A patch of strands and adjoining loops, with nonpolar side chains lying beside charged ones, is the surface that this 66-residue minibinder covers with its second and third helices. It belongs to the probable septum site-determining protein MinC from Alphaproteobacteria. All structures and binding effects here are computed predictions, not laboratory measurements.

Target sequence: MFRAVSLAPQAPAAEWLVLLDGALKRDPTLFDDKAVILDVAGLKPSASELESLIAELSTRRLRLLGIEGADSALPPTLPPRLVGGRPQGETLEAPAGPEEKPGVSSLTIEGSVRSGQSIVHPEGDVTVMGSVSSGAEILAGGSIHVYGALRGRAIAGAAKNPRARIYCRKFEPELLGIDRLVRTAEDMGTHLRGQAVQIWSDGGAIKIAALG

Starting binder: NSYRIMKQAKELLKKIEKAPPKNEYYADFAWTYGEMSYDFAKMGKDKAGEMLLETARKVFAMSLTQ

Co-folded model of the target and the binder:
């Protein structure tokens, strides 16, 4: 089955392209065998800005199937404009790297995540207003905020976003991940256990520091 | 055991390739964590490999229903 992926760039396009490049660097095959629909309604580009954006995408070897949300006529050398609004059917919002829609990508869990529960939110950040129990897990495309004890597993930046961070009030995890970097309890030592910490990646390694 | 984790990760990756997903995002993430499970087990980091394998299996199951 041939699958189409919708990309929805956000202003400013230059910053969005940096995020796309990061995703492609982490997975050069991210869009292999997929056709791309470019939805520019959130960016609202002029015709020349759109041509520039399409040229930038072409250098990255994306196959554009069509363009949605453009207000102006397209040059004949560009992918066809999709007319009459968004086609009905499967539209995948592929993570073009760590791109997220403004104001809709955050998930808040109003309590604790219990043993045996898994929260999977590839679209963006996850905030837990309680604790994450041993045997529980969070997998987020963005950052993870735990306003309690992190005793289970947390993987941030699952959409290949190495800039994601994990925060918790009480540091006791089984496993941490950021993007493809992972540390277990065996790897972490004990000097920060029980403290509020921030966790990030730097130089190909997970770093952990007390929240000051 | 590194060999067991590596074998089970490869079996999972084959299942992901063959099953048509309902949610392609989750299928892609299951694939990523299956590959990571294999790689960490190959480096002798069996605990990380096992945890990543468990995560990949859960996300794969979600890809078929979500």
């Amino acid at each position: 089955m041939f699958r189409a992926v919708s990309l929805a760039p956000q202003a400013p396009a230059a910053e969005w392209l940096v995020l796309l490049d990061g995703a492609l660097k982490r997975d050069p095959t991210l869009f292999d065998d997929k056709a791309v629909i470019l939805d520019v309604a959130g960016l609202k580009p002029s015709a020349s800005e759109l041509e520039s954006l399409i040229a930038e995408l072409s250098t990255r070897r994306l196959r554009l199937l069509g363009i949605e949300g453009a207000d102006s006529a397209l040059p004949p050398t560009l992918p066809p404009r999709l007319v009459g609004g968004r086609p009905q059917g499967e539209t995948l919002e592929a993570p073009a790297g760590p791109e997220e829609k403004p104001g809709v990508s955050s998930l808040t869990i109003e309590g604790s995540v219990r043993s045996g529960q898994s929260i999977v939110h590839p679209e963006g950040d996850v905030t837990v207003m309680g604790s994450v129990s041993s045997g529980a897990e969070i997998l987020a495309g963005g950052s993870i905020h735990v306003y309690g004890a992190l005793r289970g597993r947390a993987i941030a930046g699952a959409a290949k976003n190495p800039r994601a961070r994990i925060y918790c009030r009480k540091f006791e995890p089984e496993l941490l991940g950021i993007d493809r970097l992972v540390r277990t309890a065996e790897d972490m030592g004990t000097h920060l256990r029980g403290q509020a910490v921030q966790i990030w990646s730097d130089g190909g390694a997970i770093k952990i520091a007390a929240l000051g | 055991n590194s060999y067991r984790i590596m074998k089970q990760a490869k079996e999972l990756l084959k299942k992901i390739e063959k099953a048509p997903p309902k949610n392609e995002y989750y299928a892609d993430f299951a694939w990523t964590y299956g590959e990571m499970s294999y790689d960490f087990a190959k480096m002798g980091k069996d605990k990380a490999g096992e945890m990543l394998l468990e995560t990949a299996r859960k996300v794969f199951a979600m890809s078929l229903t979500q």

Problem. The first step is p.Tyr33Phe in the binder's helix 2, where the tyrosine rests against target Leu139, Ile155 and Ala158. What does removing its hydroxyl do?

Solution. The predicted effect is strongly positive, and the mutation is carried forward. Phe33 keeps the same partners, while the binder shifts to bring its Phe29 against target Val120 and its Thr55 against target Leu139. This nonpolar patch probably suits a ring with no polar group to bury.

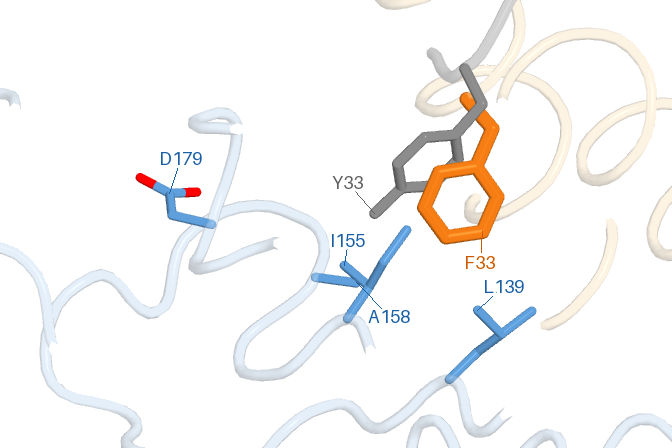
Close-up of p.Tyr33Phe, with the old side chain gray, the new one orange, and target Leu139, Ile155, Ala158 and Asp179 blue. In every panel, a dashed line is a polar contact in that particular model; the text follows the consensus of the predictions, so the two can differ.

Problem. Binder Glu35, in helix 2, forms a salt bridge with target Arg180. How does p.Glu35Arg fare?

Solution. Its predicted effect is negative, so glutamate stays. The binder moves, and Arg35 finds no lasting partner. Losing the attraction between opposite charges is the likely cost.

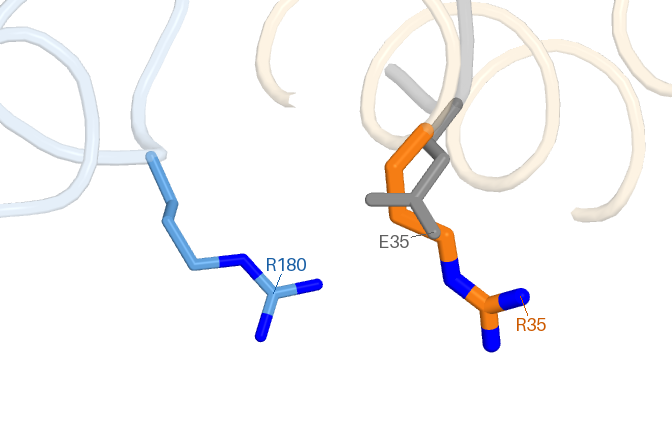
The mutation p.Glu35Arg beside target Arg180.

Problem. Next door, binder Met36 lies against the same arginine. What follows from p.Met36Ala?

Solution. A large negative effect is predicted, and the mutation is dropped. Ala36 makes no stable contact. The binder resettles, separating its Leu52 from target Val182 and its Glu54 from target Arg153, although its Lys45 gains a salt bridge to target Asp187 and its Lys58 a hydrogen bond to target Ser118. Methionine's length may help seat the helix.

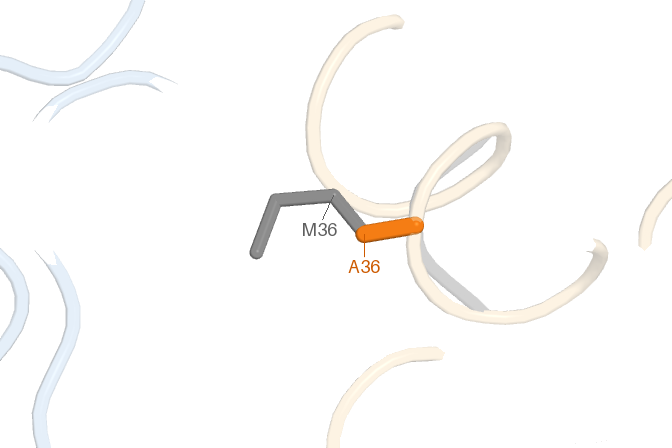
The site of p.Met36Ala, with the earlier binder superimposed on the new pose.

Problem. In helix 3, binder Lys47 grazes target Glu186. Does reversing its charge with p.Lys47Glu matter?

Solution. It does: the predicted effect is negative, and lysine remains. In a shifted pose, Glu47 lies against target Glu186, where the like charges presumably repel.

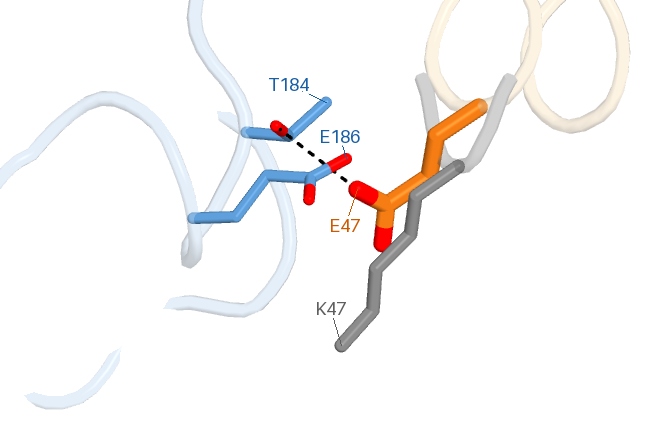
The mutation p.Lys47Glu with target Thr184 and Glu186.

Problem. Binder Tyr25, in helix 2, leans on Pro122 in a target loop. What happens with p.Tyr25Lys?

Solution. The predicted effect is positive, making this the best design so far. Lys25 touches both Pro122 and Glu123 of the target, and a shift brings binder Thr55 against target Glu137. Lysine's carbon chain may cover the proline while its charge complements Glu123, though no salt bridge appears.

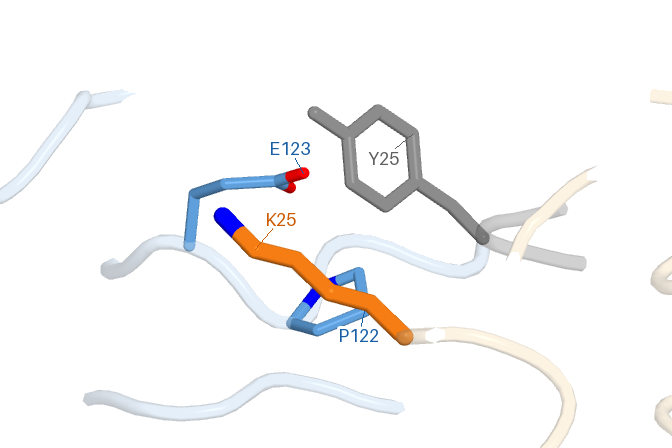
The mutation p.Tyr25Lys with target Pro122 and Glu123.

Problem. The mutation p.Glu35Gln puts a similarly sized amide in place of the binder acid paired with target Arg180. Can it stand in?

Solution. The predicted effect is negative, and Glu35 is retained. Gln35 only brushes the arginine, suggesting that shape without charge is insufficient.

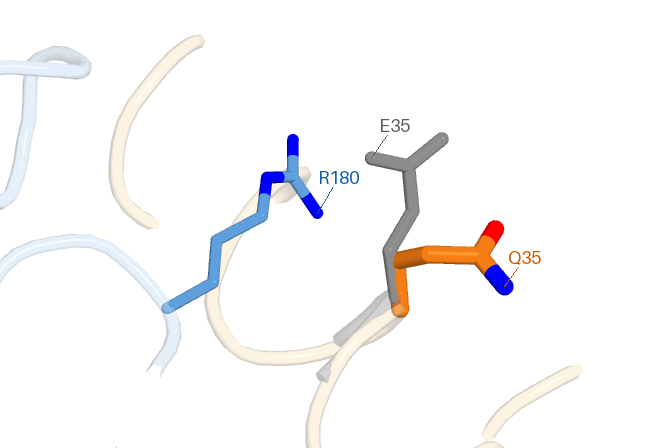
The mutation p.Glu35Gln beside target Arg180.

Problem. Binder Glu54, in helix 3, makes a salt bridge with target Arg153. What does p.Glu54Tyr do?

Solution. The prediction is essentially unchanged, so the best design so far stands. Tyr54 meets the arginine only lightly, while binder Lys58 gains packing and a hydrogen bond with target Ser118, perhaps offsetting the lost bridge.

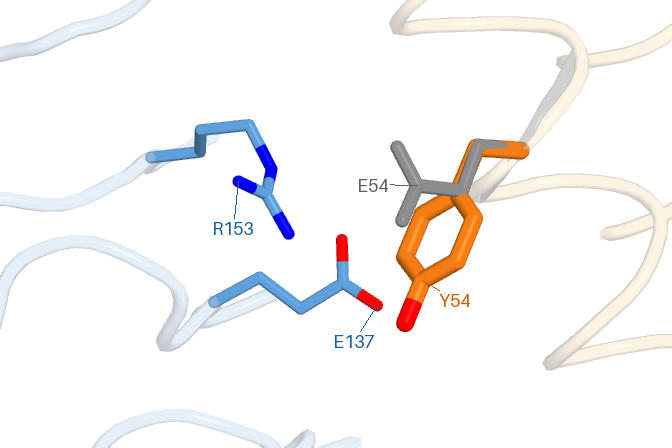
The mutation p.Glu54Tyr with target Glu137 and Arg153, the earlier binder overlaid on the new pose.

Problem. With Lys25 now present, binder Glu35 still pairs with target Arg180. How does p.Glu35Arg fare in this background?

Solution. This time the predicted effect is strongly negative, and the mutation is again discarded. Arg35 has no steady partner, the binder shifts, its Asp39 loses a salt bridge to Arg180, and its Thr55 stops packing against target Glu137. This wider disruption may explain the larger penalty.

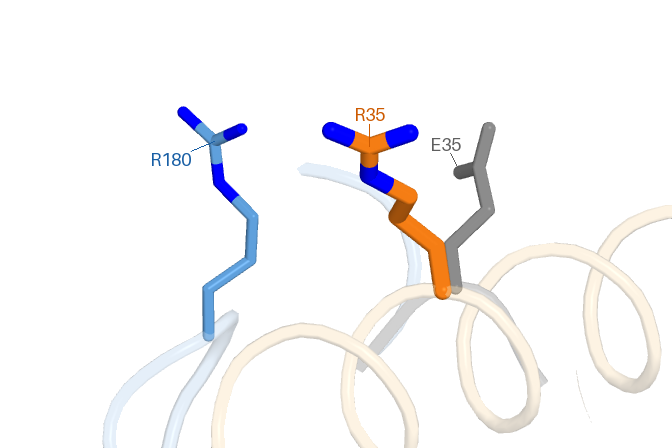
Close-up of p.Glu35Arg and target Arg180.

Problem. Binder Phe29, in helix 2, nestles among target Val120, Pro122, Leu139, Ala140, Ala158 and Ala159. What comes of adding a hydroxyl through p.Phe29Tyr?

Solution. The predicted effect is large and negative, so phenylalanine stays. Tyr29 hydrogen-bonds to the backbone of target Gly141 but loses Leu139, Ala140 and Ala159. The new bond apparently cannot repay the lost nonpolar packing.

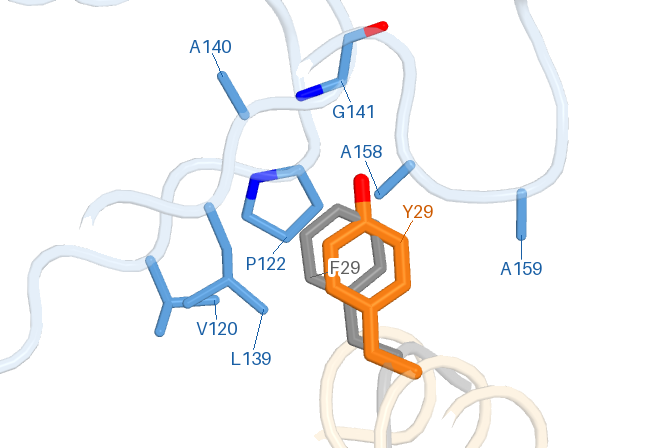
The mutation p.Phe29Tyr among target Val120, Pro122, Leu139, Ala140, Gly141, Ala158 and Ala159.

Problem. Binder Thr32, also in helix 2, makes glancing contact with target Ala158 and Arg180. How does p.Thr32Glu compare?

Solution. A strongly negative predicted effect leaves threonine in place. Glu32 gains a salt bridge to Arg180, while binder Leu52 parts from target Val182. These contacts do not readily explain so large a penalty.

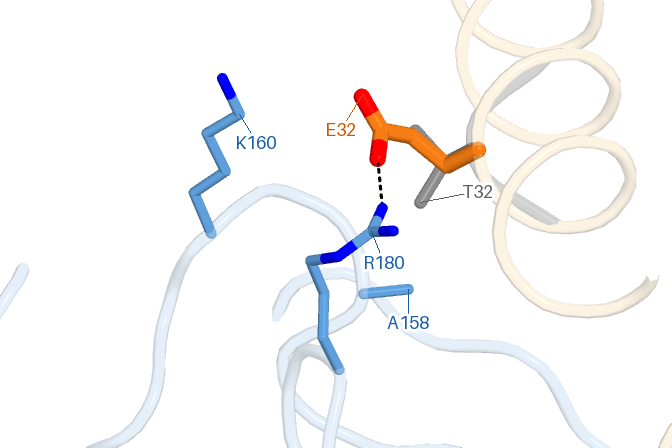
The mutation p.Thr32Glu with target Ala158, Lys160 and Arg180.

Problem. In helix 3, binder Thr55 hydrogen-bonds to target Glu137 and Arg153 and sits against Glu137 and Leu139. What is the effect of p.Thr55Ile?

Solution. It is predicted to be positive, and isoleucine joins the best design so far. Ile55 gives up the hydrogen bonds but keeps both packing partners. Elsewhere, binder Phe29 leaves target Ala159, binder Met51 leaves target Arg153, and binder Lys58 approaches that like-charged arginine. The contacts alone do not explain the gain, though a larger nonpolar side chain may cover Leu139 better.

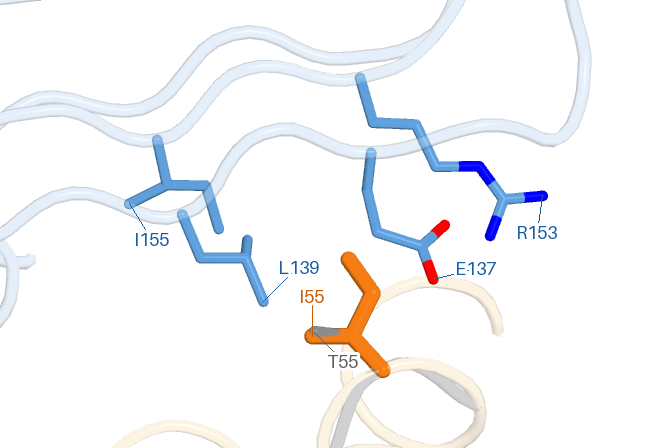
The mutation p.Thr55Ile with target Glu137, Leu139, Arg153 and Ile155, the earlier binder overlaid on the new pose.

Problem. Binder Tyr26, in helix 2, covers target Val120 and Pro122 and hydrogen-bonds to the Val120 backbone. What does p.Tyr26Phe change?

Solution. The predicted effect is about neutral, and tyrosine is kept. Phe26 preserves the packing without the hydrogen bond, while binder Lys47 loses touch with target Glu186. The hydroxyl seems to contribute little.

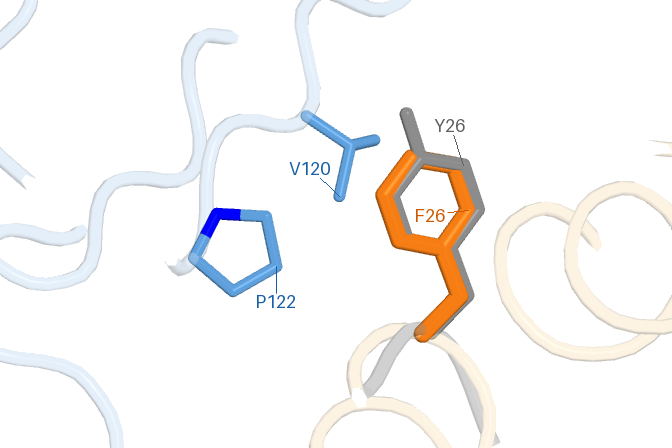
The mutation p.Tyr26Phe with target Val120 and Pro122.

Problem. In this step, p.Glu35Phe offers target Arg180 an aromatic ring in place of the binder's salt-bridging glutamate. How does the exchange turn out?

Solution. The predicted effect is negative, so it is not adopted. Phe35 makes no persistent contact, and the binder shifts, setting its Met51 against target Thr184. As with arginine and glutamine, the missing negative charge is the likely cause.

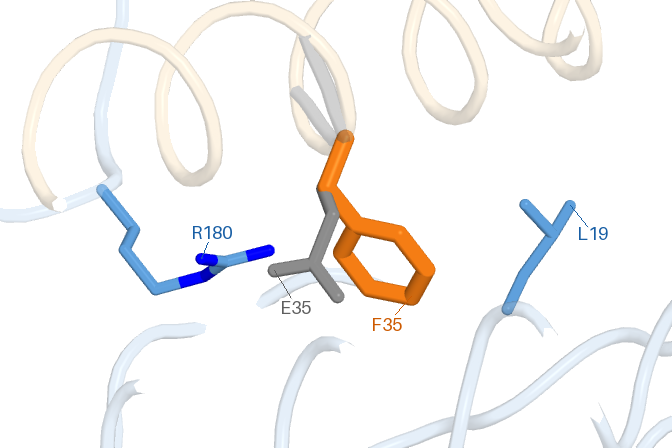
The mutation p.Glu35Phe with target Leu19 and Arg180, the earlier binder overlaid on the new pose.

Problem. Binder Phe40, in helix 2, rests on target Val182. What results from p.Phe40Leu?

Solution. The prediction hardly moves, and Phe40 remains. Leu40 still reaches Val182, while binder Leu52 gains target Leu175 and binder Met51 loses target Glu174. Either nonpolar side chain appears adequate.

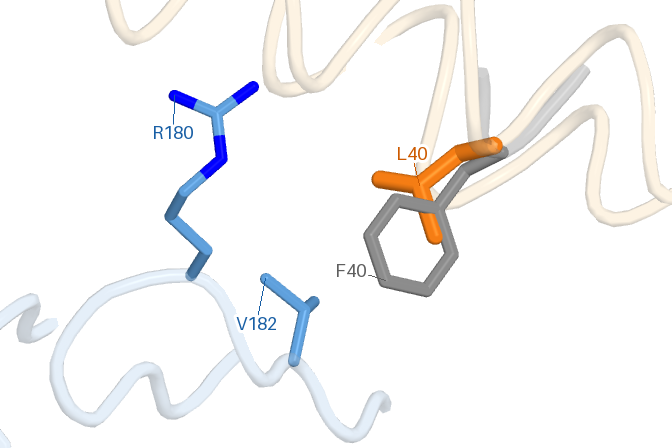
The mutation p.Phe40Leu with target Arg180 and Val182.

Problem. Lys45, in a binder loop, skims target Asp187. Does p.Lys45Asn make a difference?

Solution. The predicted effect is roughly neutral, and the mutation is left behind. Asn45 hydrogen-bonds to Asp187, but such a bond may offer little over contact with water.

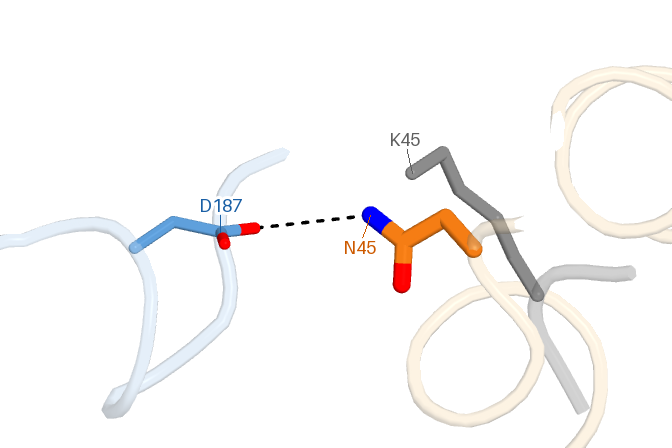
The mutation p.Lys45Asn beside target Asp187.

Problem. Binder Phe29 now contacts target Val120, Pro122, Leu139, Ala140 and Ala158. What about p.Phe29Val, which is smaller but still nonpolar?

Solution. The predicted effect is strongly negative, and the ring stays. Val29 scarcely reaches Pro122 and Leu139. Binder Lys25 also loses target Pro122 and Glu123, and binder Phe33 loses target Ala158. Valine is probably too short to fill the site and support its neighbours.

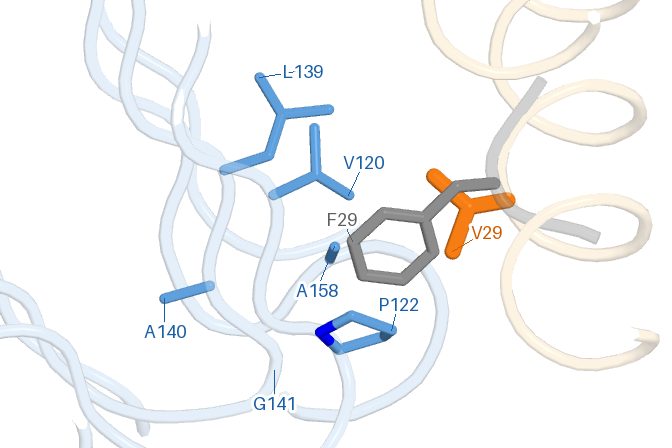
The mutation p.Phe29Val among target Val120, Pro122, Leu139, Ala140, Gly141 and Ala158.

The best design overall carries p.Tyr25Lys, p.Tyr33Phe and p.Thr55Ile. It is predicted to be far better than the start, and its interface is modelled with confidence.

Final binder: NSYRIMKQAKELLKKIEKAPPKNEKYADFAWTFGEMSYDFAKMGKDKAGEMLLEIARKVFAMSLTQ

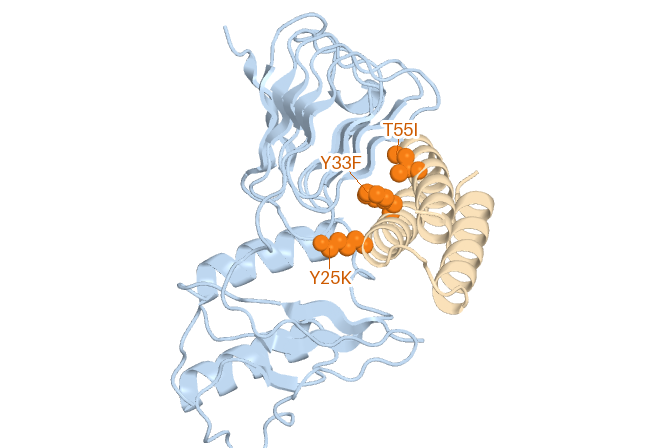
The final complex, with the target pale blue, the binder pale orange and side chains that differ from the start as orange spheres.

The predictions favor phenylalanine at binder positions 29 and 33, over the nonpolar patch around target Leu139 and Ala158. Beside target Arg180 they favor glutamate at binder position 35 and methionine's reach at 36, with binder Asp39 also pairing with that arginine. Lysine suits binder position 25, near target Glu123, and isoleucine suits 55, against target Glu137 and Leu139. Binder positions 26, 40, 45 and 54 tolerate the replacements tried.

In the binder, the predictions argue against a hydroxyl on the rings at 29 or 33, small side chains at 29 or 36, losing the negative charge at 35, and glutamate at 32 or 47. Overall they favor close nonpolar fit and well-placed charge, and an added hydrogen bond or salt bridge does not by itself promise stronger predicted binding.